# Reading a nanobody interface on a RelE/StbE toxin

A phenylalanine sits almost at the end of the target's chain, offering a broad aromatic face among leucines, valines and glycines. What should a binder set against such a surface? The target is a bacterial addiction module toxin of the RelE/StbE family, and our binder is a 118-residue nanobody.

Target sequence: MTDWRRNTEMRRYQIRITELAEEDIENAGDYIAHKLKNPSAAERTVRGIRAKINSLADFPERNELDEDELLAGLGVRKDYYRNYKIYYVIEKDTIYIVRILHMLVDSKAWLYRTFGL

Starting nanobody: EVQLVESGGGLVQAGGSLRLSCAASGFTDFIFLSGWYRQAPGKQRVVVASITGRGYLIYPDSVKGRFTISRDNAKNTVYLQMNSLKPEDTAVYYCAKFALGESNEFHWGQGTQVTVSS

Structure prediction before any mutation:
Amino acid sequence: MTDWRRNTEMRRYQIRITELAEEDIENAGDYIAHKLKNPSAAERTVRGIRAKINSLADFPERNELDEDELLAGLGVRKDYYRNYKIYYVIEKDTIYIVRILHMLVDSKAWLYRTFGL
Amino acid sequence: EVQLVESGGGLVQAGGSLRLSCAASGFTDFIFLSGWYRQAPGKQRVVVASITGRGYLIYPDSVKGRFTISRDNAKNTVYLQMNSLKPEDTAVYYCAKFALGESNEFHWGQGTQVTVSS
Repeated sequence: MTDWRRNTEMRRYQIRITELAEEDIENAGDYIAHKLKNPSAAERTVRGIRAKINSLADFPERNELDEDELLAGLGVRKDYYRNYKIYYVIEKDTIYIVRILHMLVDSKAWLYRTFGL
Repeated sequence: EVQLVESGGGLVQAGGSLRLSCAASGFTDFIFLSGWYRQAPGKQRVVVASITGRGYLIYPDSVKGRFTISRDNAKNTVYLQMNSLKPEDTAVYYCAKFALGESNEFHWGQGTQVTVSS
């Protein structure tokens, strides 16, 4: 067994969920629970989003950079859970979860505003 | 407490140059973006240069080739070199930093006036 291969496969990242991303998760849960009147689906969705986020700790580079040229240049990547896109950046050994946006939202416009672009 | 202090503004003739500085202190979160913004009277504040922690550079077309953002991490300072200045560049210039962490928000300096006369 090669140490190189094991060290690569065992790399772990810390997860930091930003304040905006925490608000996005809360808003998604509140919408499903209250507007759609489905609190059990809200709980499952929030739990699923958080589980998907935690899964990034093992191999966050598996997802491609965003297709938008400017966001890709900033290092923005995305992953998905059901109808939600999970946007993040990687800095050293830390993954910053920046936004969690419903697939129907104009994510480019929201991310540009988030980054002041 | 977080502080951003701009300096280097002033009056300059069209075609001239200025170098702005932004000294930062008190940050504990990861600084994802550092940037320069400007606001002319009656207009919205807009970005004119940004640099990520990894060194990726962003310029709008209006200043590309004329403005250069740079940083000195040892001095915790970000610079804006402005060349070939035009009267349209007249504005209050603000340093800003976007921190990622538990508090992900922009932090702004007080601004420095740049006036370009024809």

Every structure here is predicted, and every change in binding is computed from those structures rather than measured. Numbering runs sequentially along each chain, without an antibody scheme. Swaps are always in the binder, and each mutant is built from and compared with the reference, the best design so far.

## 1. p.Gly101Ile and p.Asn104Asp

In CDR3, Gly101 skims the target around Thr18 and Tyr96, while Asn104 hydrogen-bonds to target Thr18 and touches Leu20. What consequence do these swaps have for binding?

Predicted binding becomes weaker. The mutant cannot be placed reliably on the target, so neither swap can be singled out.

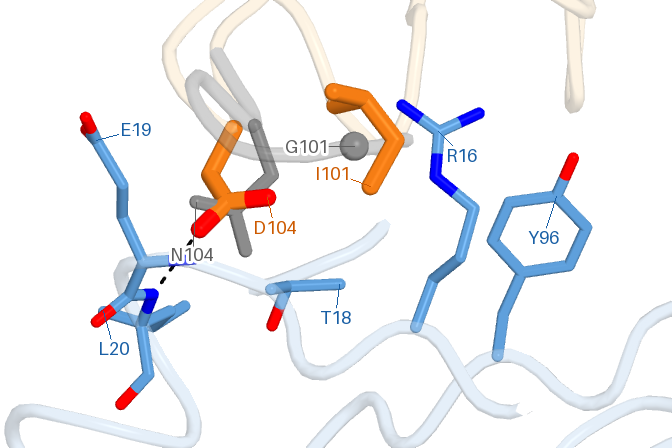
The swaps p.Gly101Ile and p.Asn104Asp near target Thr18, Leu20 and Tyr96, with old side chains gray, new ones orange and target residues blue. The close-ups each come from a single predicted structure, whose polar contacts are dashed; the description keeps to bonds found in a majority of the models.

## 2. p.Phe98Leu and p.Asn104Ile

Phe98, also in CDR3, rests on the target's distinctive Phe115, and Asn104 lies against target Thr18 and Leu20. Tighter or looser after this pair?

Tighter, by prediction, and this becomes the reference. Leu98 keeps the ring contact, while Ile104 gives up the hydrogen bond but extends to target Val98 and Thr114. That largely nonpolar patch plausibly prefers a hydrocarbon to an amide, though either swap could contribute.

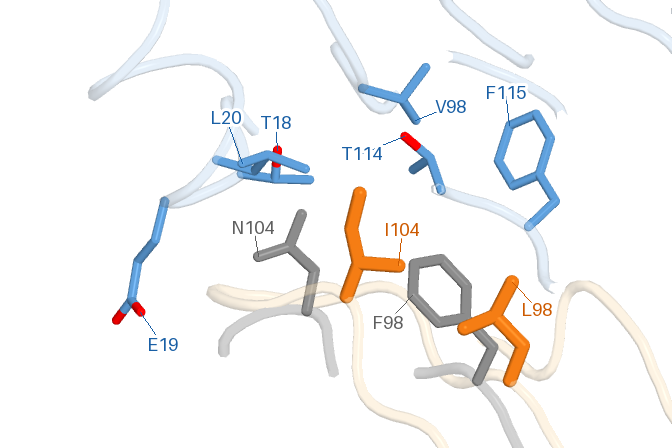
The swaps p.Phe98Leu and p.Asn104Ile with target Thr18, Leu20, Val98, Thr114 and Phe115.

## 3. p.Phe30Lys and p.Tyr56Leu

Phe30 in CDR1 leans on target Glu91 and Tyr96, and Tyr56 in CDR2 covers target Gly73. Does replacing both rings do anything at all?

Yes, it greatly weakens modelled binding, and no dependable arrangement emerges. Lost aromatic surface may be responsible, but we cannot say at which position.

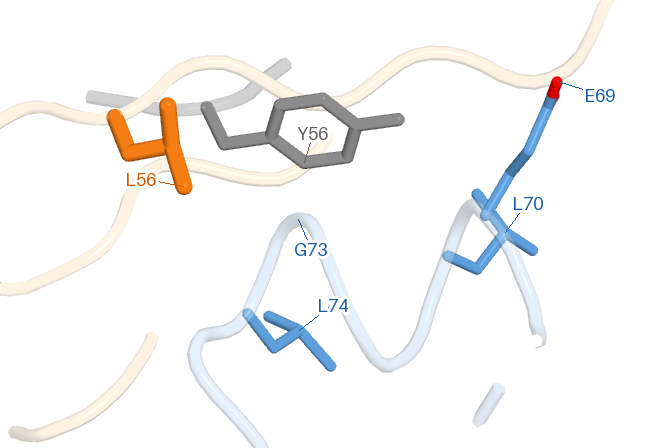
The swap p.Tyr56Leu beside target Leu70, Gly73 and Leu74.

## 4. p.Gly101Pro

The binder's Gly101 only brushes target Arg16, Thr18 and Tyr96. Which bin does proline belong in: stronger binder, weaker binder or no change?

Weaker binder, as computed. Proline still just grazes target Thr18 and Tyr96, so its ring may constrain CDR3 while offering little packing in return.

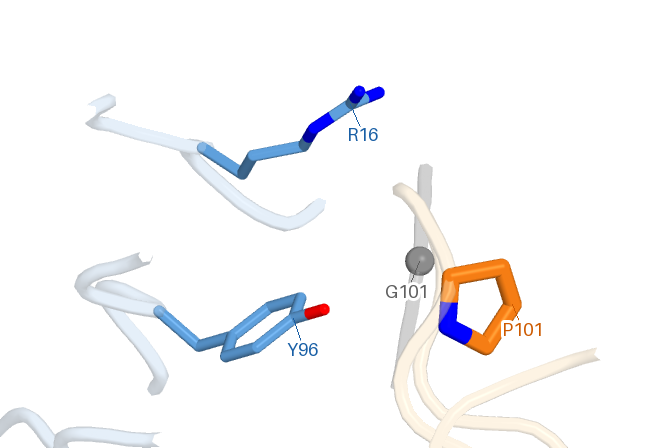
The swap p.Gly101Pro near target Arg16 and Tyr96.

## 5. p.Tyr56Phe

The binder's Tyr56 lies over Gly73 in a target helix. What follows from removing its hydroxyl?

Predicted binding becomes stronger, and the swap is carried forward. Phe56 contacts target Leu70 as well as Gly73. Glycine leaves the helix surface open, and a wholly nonpolar ring probably settles more comfortably there beside the leucine.

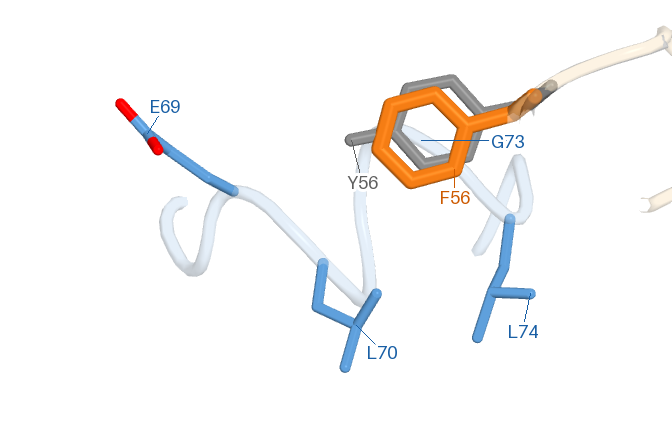
The swap p.Tyr56Phe with target Leu70, Gly73 and Leu74.

## 6. p.Phe56Thr

Take that same ring, spanning target Leu70 and Gly73, and substitute a small polar side chain. Tighter or looser?

Looser, the model says. Thr56 hydrogen-bonds to the backbone of target Gly73 but no longer reaches Leu70. The new bond apparently fails to repay the lost ring, perhaps because both partners must first give up bonds to water.

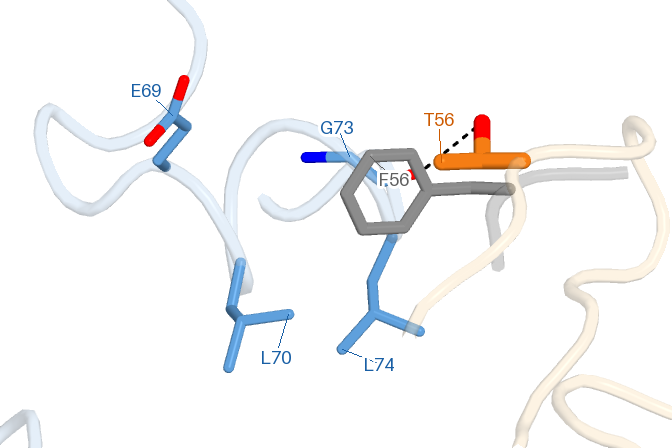
The swap p.Phe56Thr beside target Leu70, Gly73 and Leu74.

## 7. p.Phe30Arg and p.Leu98Glu

The binder's Phe30 meets target Glu91 and Tyr96, and its Leu98 meets target Phe115. Does putting charges at these positions do anything?

Yes, it sharply weakens predicted binding, leaving no trustworthy placement. Burying charge against aromatic surfaces is a likely cost, although the two swaps cannot be separated.

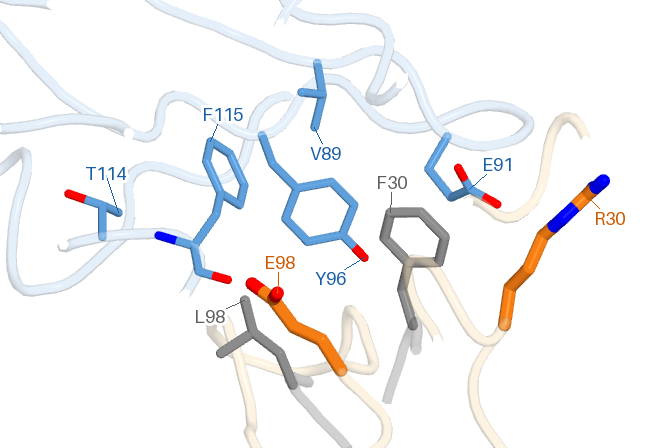
The swaps p.Phe30Arg and p.Leu98Glu with target Glu91, Tyr96 and Phe115.

## 8. p.Gly53Asp

Gly53 in CDR2 makes no lasting contact with the target. Where would you sort aspartate: stronger, weaker or no change?

Stronger in the calculation, so Asp53 joins the reference. It has no consistent target partner either, and the contacts do not explain the gain. An effect on loop shape is one possibility.

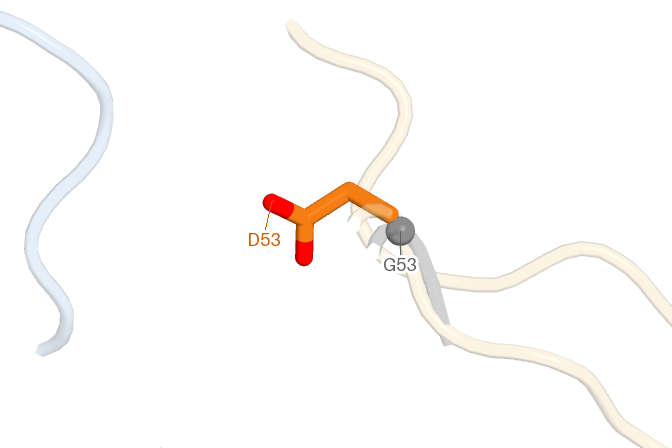
The swap p.Gly53Asp, with no target residue close enough to draw.

## 9. p.Phe106Ile

Phe106 in CDR3 sits against target Phe115 and Gly116. What consequence does isoleucine have here?

Essentially none for predicted binding, and the reference keeps Phe106. Ile106 retains only a glancing contact with target Gly116, which suggests that the ring contributes less than its contacts would imply.

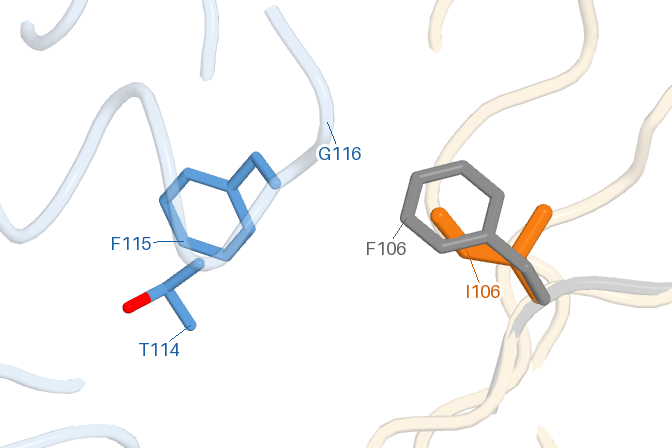
The swap p.Phe106Ile near target Thr114, Phe115 and Gly116.

## 10. p.Leu33Arg and p.Leu98Ile

In this reference, Leu33 of CDR1 touches target Leu74, and Leu98 of CDR3 touches target Phe115. Tighter or looser with both replaced?

Far looser, as modelled. Ile98 keeps its contact, while Arg33 trades its packing for hydrogen bonds to the backbone of target Phe115 and Gly116. The binder's Asp53 also comes near the like-charged target Glu91. A charge in nonpolar surroundings is the natural suspect, but arginine is not tested alone.

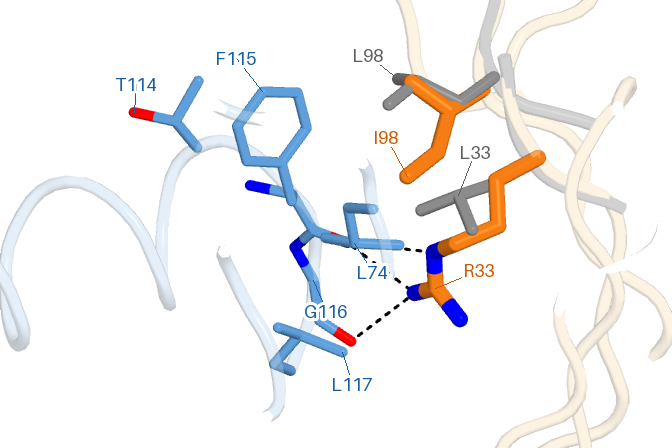
The swaps p.Leu33Arg and p.Leu98Ile with target Leu74, Phe115 and Gly116.

## 11. p.Thr52Ser

Thr52 in CDR2 presses against target Leu74. Does removing a single methyl group do anything at all?

Yes, it strengthens computed binding, and this mutant is the new reference. Ser52 hardly reaches that leucine, but the binder's Phe56 now picks up target Leu74 and regains Leu70. The smaller residue seems to make room for the nearby ring.

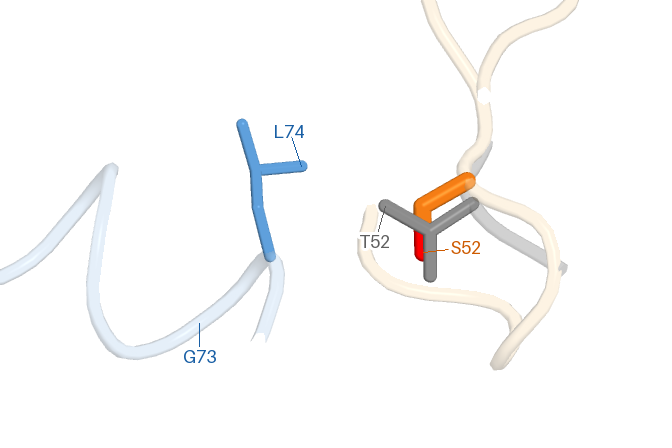
The swap p.Thr52Ser beside target Gly73 and Leu74.

## 12. p.Gly101Leu

Back in CDR3, Gly101 passes lightly over target Thr18 and Tyr96. Is the leucine mutant a stronger binder, a weaker one or unchanged?

A weaker one, by prediction. Leu101 makes only faint contacts, and the binder's Ile104 loses target Val98 and Thr114. Bulk here may shift the loop away from its packing.

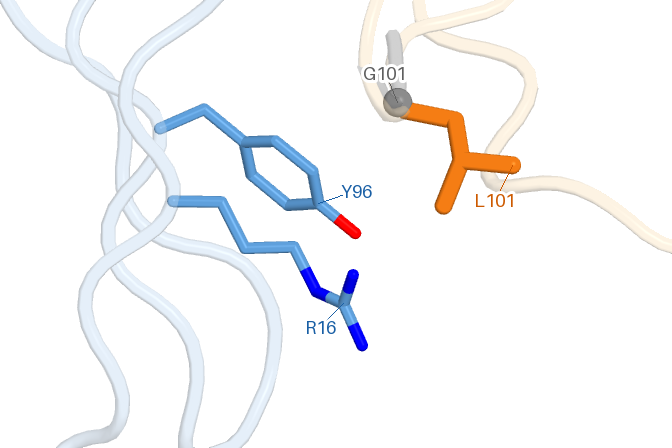
The swap p.Gly101Leu near target Arg16 and Tyr96.

## 13. p.Ile58Pro and p.Ser103Ile

Ile58 in CDR2 nestles against target Leu70 and Leu117, while Ser103 in CDR3 grazes target Glu19. What do these swaps mean for binding?

It is predicted to become much weaker. Ile103 rests on target Glu19, but Pro58 scarcely reaches target Leu70, and the binder's Phe56 loses the helix as its neighbours Arg54 and Leu57 move in. Proline probably reshapes CDR2, though the paired swap leaves that unproven.

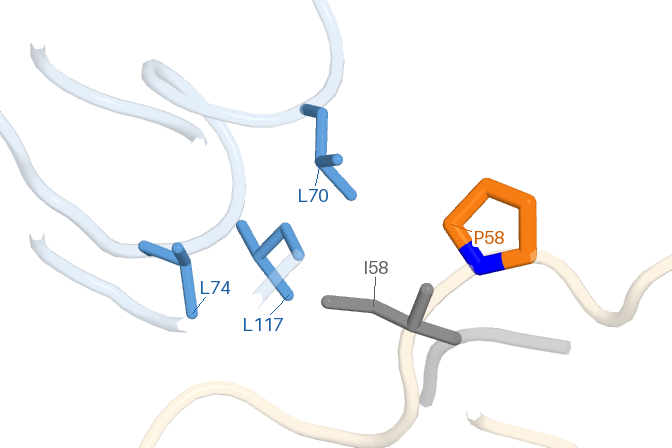
The swap p.Ile58Pro with target Leu70, Leu74 and Leu117.

## 14. p.Ile104Val

The binder's Ile104 fits among target Thr18, Leu20, Val98 and Thr114. Tighter or looser with one carbon fewer?

Neither, really, in the model, so Ile104 stays. Valine keeps only target Thr18 and Leu20, while the binder's Ile58 adds target Leu74. A shorter branched hydrocarbon appears sufficient here.

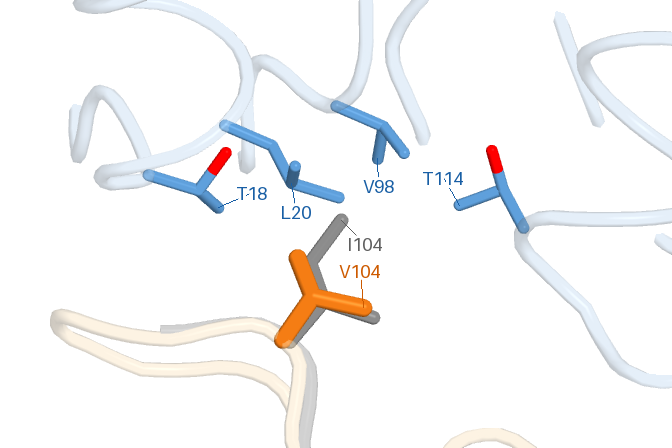
The swap p.Ile104Val among target Thr18, Leu20, Val98 and Thr114.

## 15. p.Gly101Ser and p.Ile104Gly

The binder's Gly101 skims target Thr18 and Tyr96, and its Ile104 fills the patch around target Leu20. Does this pair affect binding?

Yes, it weakens expected binding. Ser101 touches the target only lightly, and Gly104 holds no stable contact. Gains elsewhere, including framework Val47 against target Leu117, apparently cannot make up for the vacated patch.

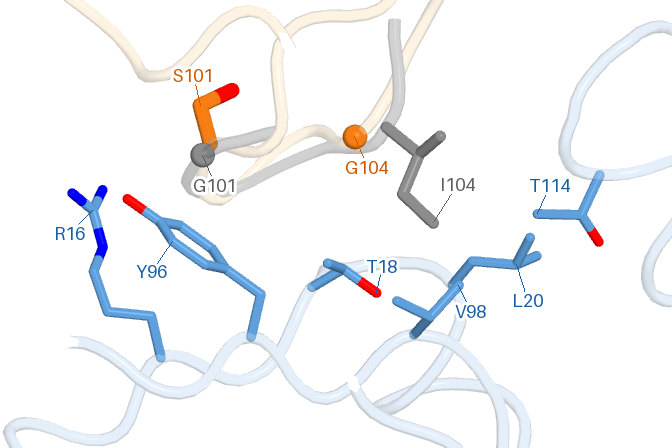
The swaps p.Gly101Ser and p.Ile104Gly with target Thr18, Leu20, Tyr96 and Val98.

## 16. p.Gly101Ser

Now take serine alone, replacing the glycine beside target Thr18 and Tyr96. Which bin: stronger, weaker or no change?

No appreciable change is predicted, and the reference stands. Ser101 brushes target Arg16, Thr18 and Tyr96, and seems small enough to be tolerated. That points to p.Ile104Gly as the cause of the previous loss.

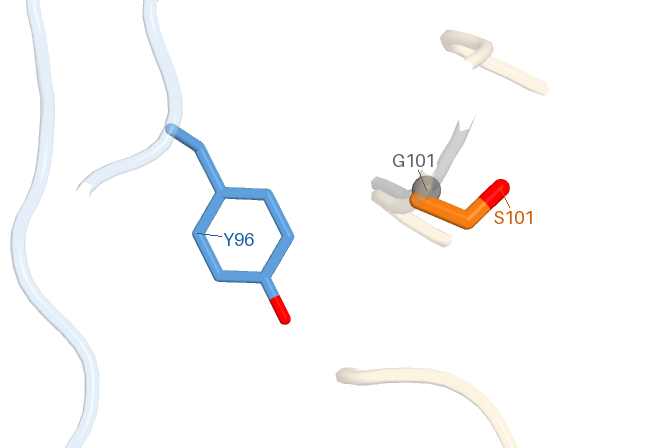
The swap p.Gly101Ser near target Tyr96.

## 17. p.Phe32Pro

Phe32 in CDR1 bridges target Leu74, Val89 and Phe115. What consequence does proline have?

Computed binding becomes far weaker. Pro32 keeps just a trace of contact with target Leu74, and the binder's Phe56, Ile58 and Ile104 all lose some packing. Removing a central ring while constraining the backbone probably unsettles the whole interface.

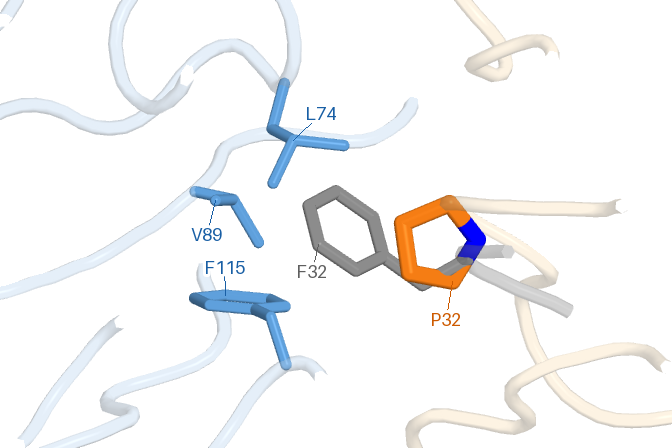
The swap p.Phe32Pro with target Leu74, Val89 and Phe115.

## 18. p.Phe30Met and p.Ile104Met

The binder's Phe30 lies on target Glu91 and Tyr96, and its Ile104 on the patch around target Leu20. Tighter or looser with methionine at both?

Looser, according to the prediction. Met30 keeps the same partners, Met104 exchanges target Leu20 for Phe115, and the binder's Asp53 approaches target Glu91. Flexible chains may fit less snugly, or those acids may repel; neither swap can be blamed alone.

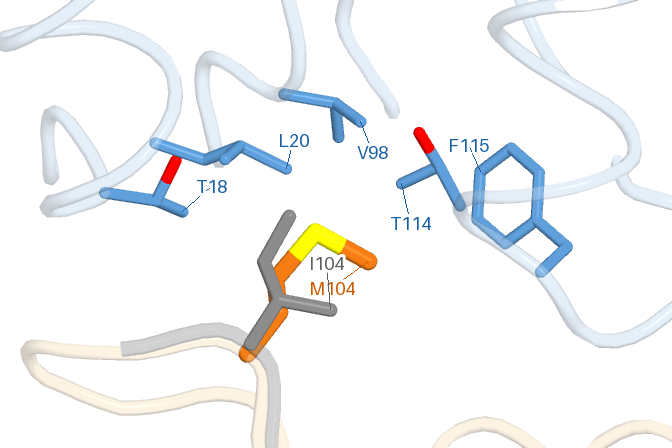
The swap p.Ile104Met among target Thr18, Leu20, Val98, Thr114 and Phe115.

## 19. p.Phe30Tyr

Consider again the binder's Phe30, against target Glu91 and Tyr96. Does adding a hydroxyl do anything at all?

Not really: the swap is neutral as modelled, and Phe30 stays. Tyr30 meets the same target residues, suggesting that the shared aromatic ring does the work.

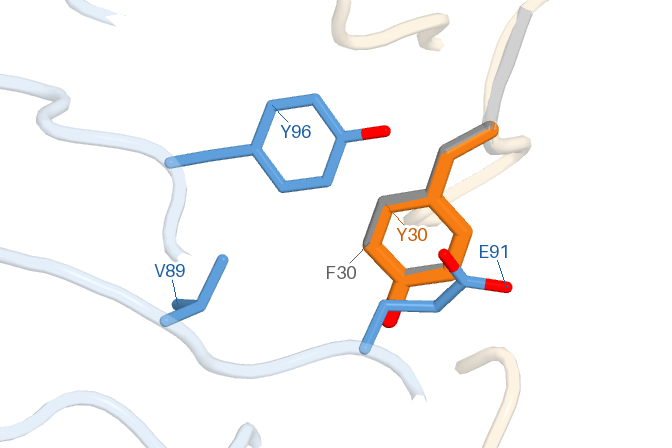
The swap p.Phe30Tyr beside target Val89, Glu91 and Tyr96.

## What does this target want?

The best design of the series carries p.Thr52Ser, p.Gly53Asp, p.Tyr56Phe, p.Phe98Leu and p.Asn104Ile. It is predicted to bind far better than the start, with a confidently modelled interface.

Final nanobody: EVQLVESGGGLVQAGGSLRLSCAASGFTDFIFLSGWYRQAPGKQRVVVASISDRGFLIYPDSVKGRFTISRDNAKNTVYLQMNSLKPEDTAVYYCAKLALGESIEFHWGQGTQVTVSS

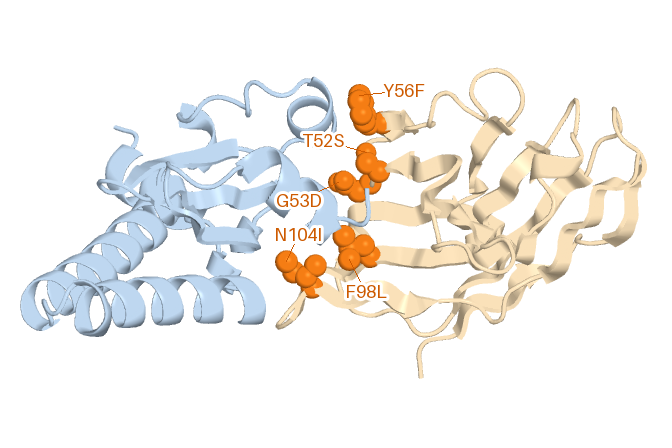
The whole final complex, with the target pale blue, the binder pale orange and side chains that differ from the start as orange spheres.

The predictions favor a largely nonpolar binder surface around target Phe115, with Phe32 at its centre and Leu33 and Leu98 alongside. Over the target helix bearing Leu70, Gly73 and Leu74, they favor the binder's Phe56 and Ile58, with a small Ser52 nearby and, for reasons unexplained, Asp53. Binder position 30 does well with an aromatic ring against target Tyr96, and position 104 with isoleucine or valine against target Thr18 and Leu20. Binder position 106 accepts phenylalanine or isoleucine. Hydrogen bonds supplement this packing, from the binder's Tyr37 to the backbone of target Gly116 and between the backbones of binder Glu102 and target Glu19.

And what should you avoid? The predictions disfavor bulk or proline at binder position 101, where glycine or serine fits, along with proline at 32, threonine at 56 and glycine at 104. Charges at 30, 33 or 98 and proline at 58 also look risky, though that evidence comes only from paired swaps. Where a hydrogen bond comes at the price of nonpolar packing, the predictions for this site favor the packing.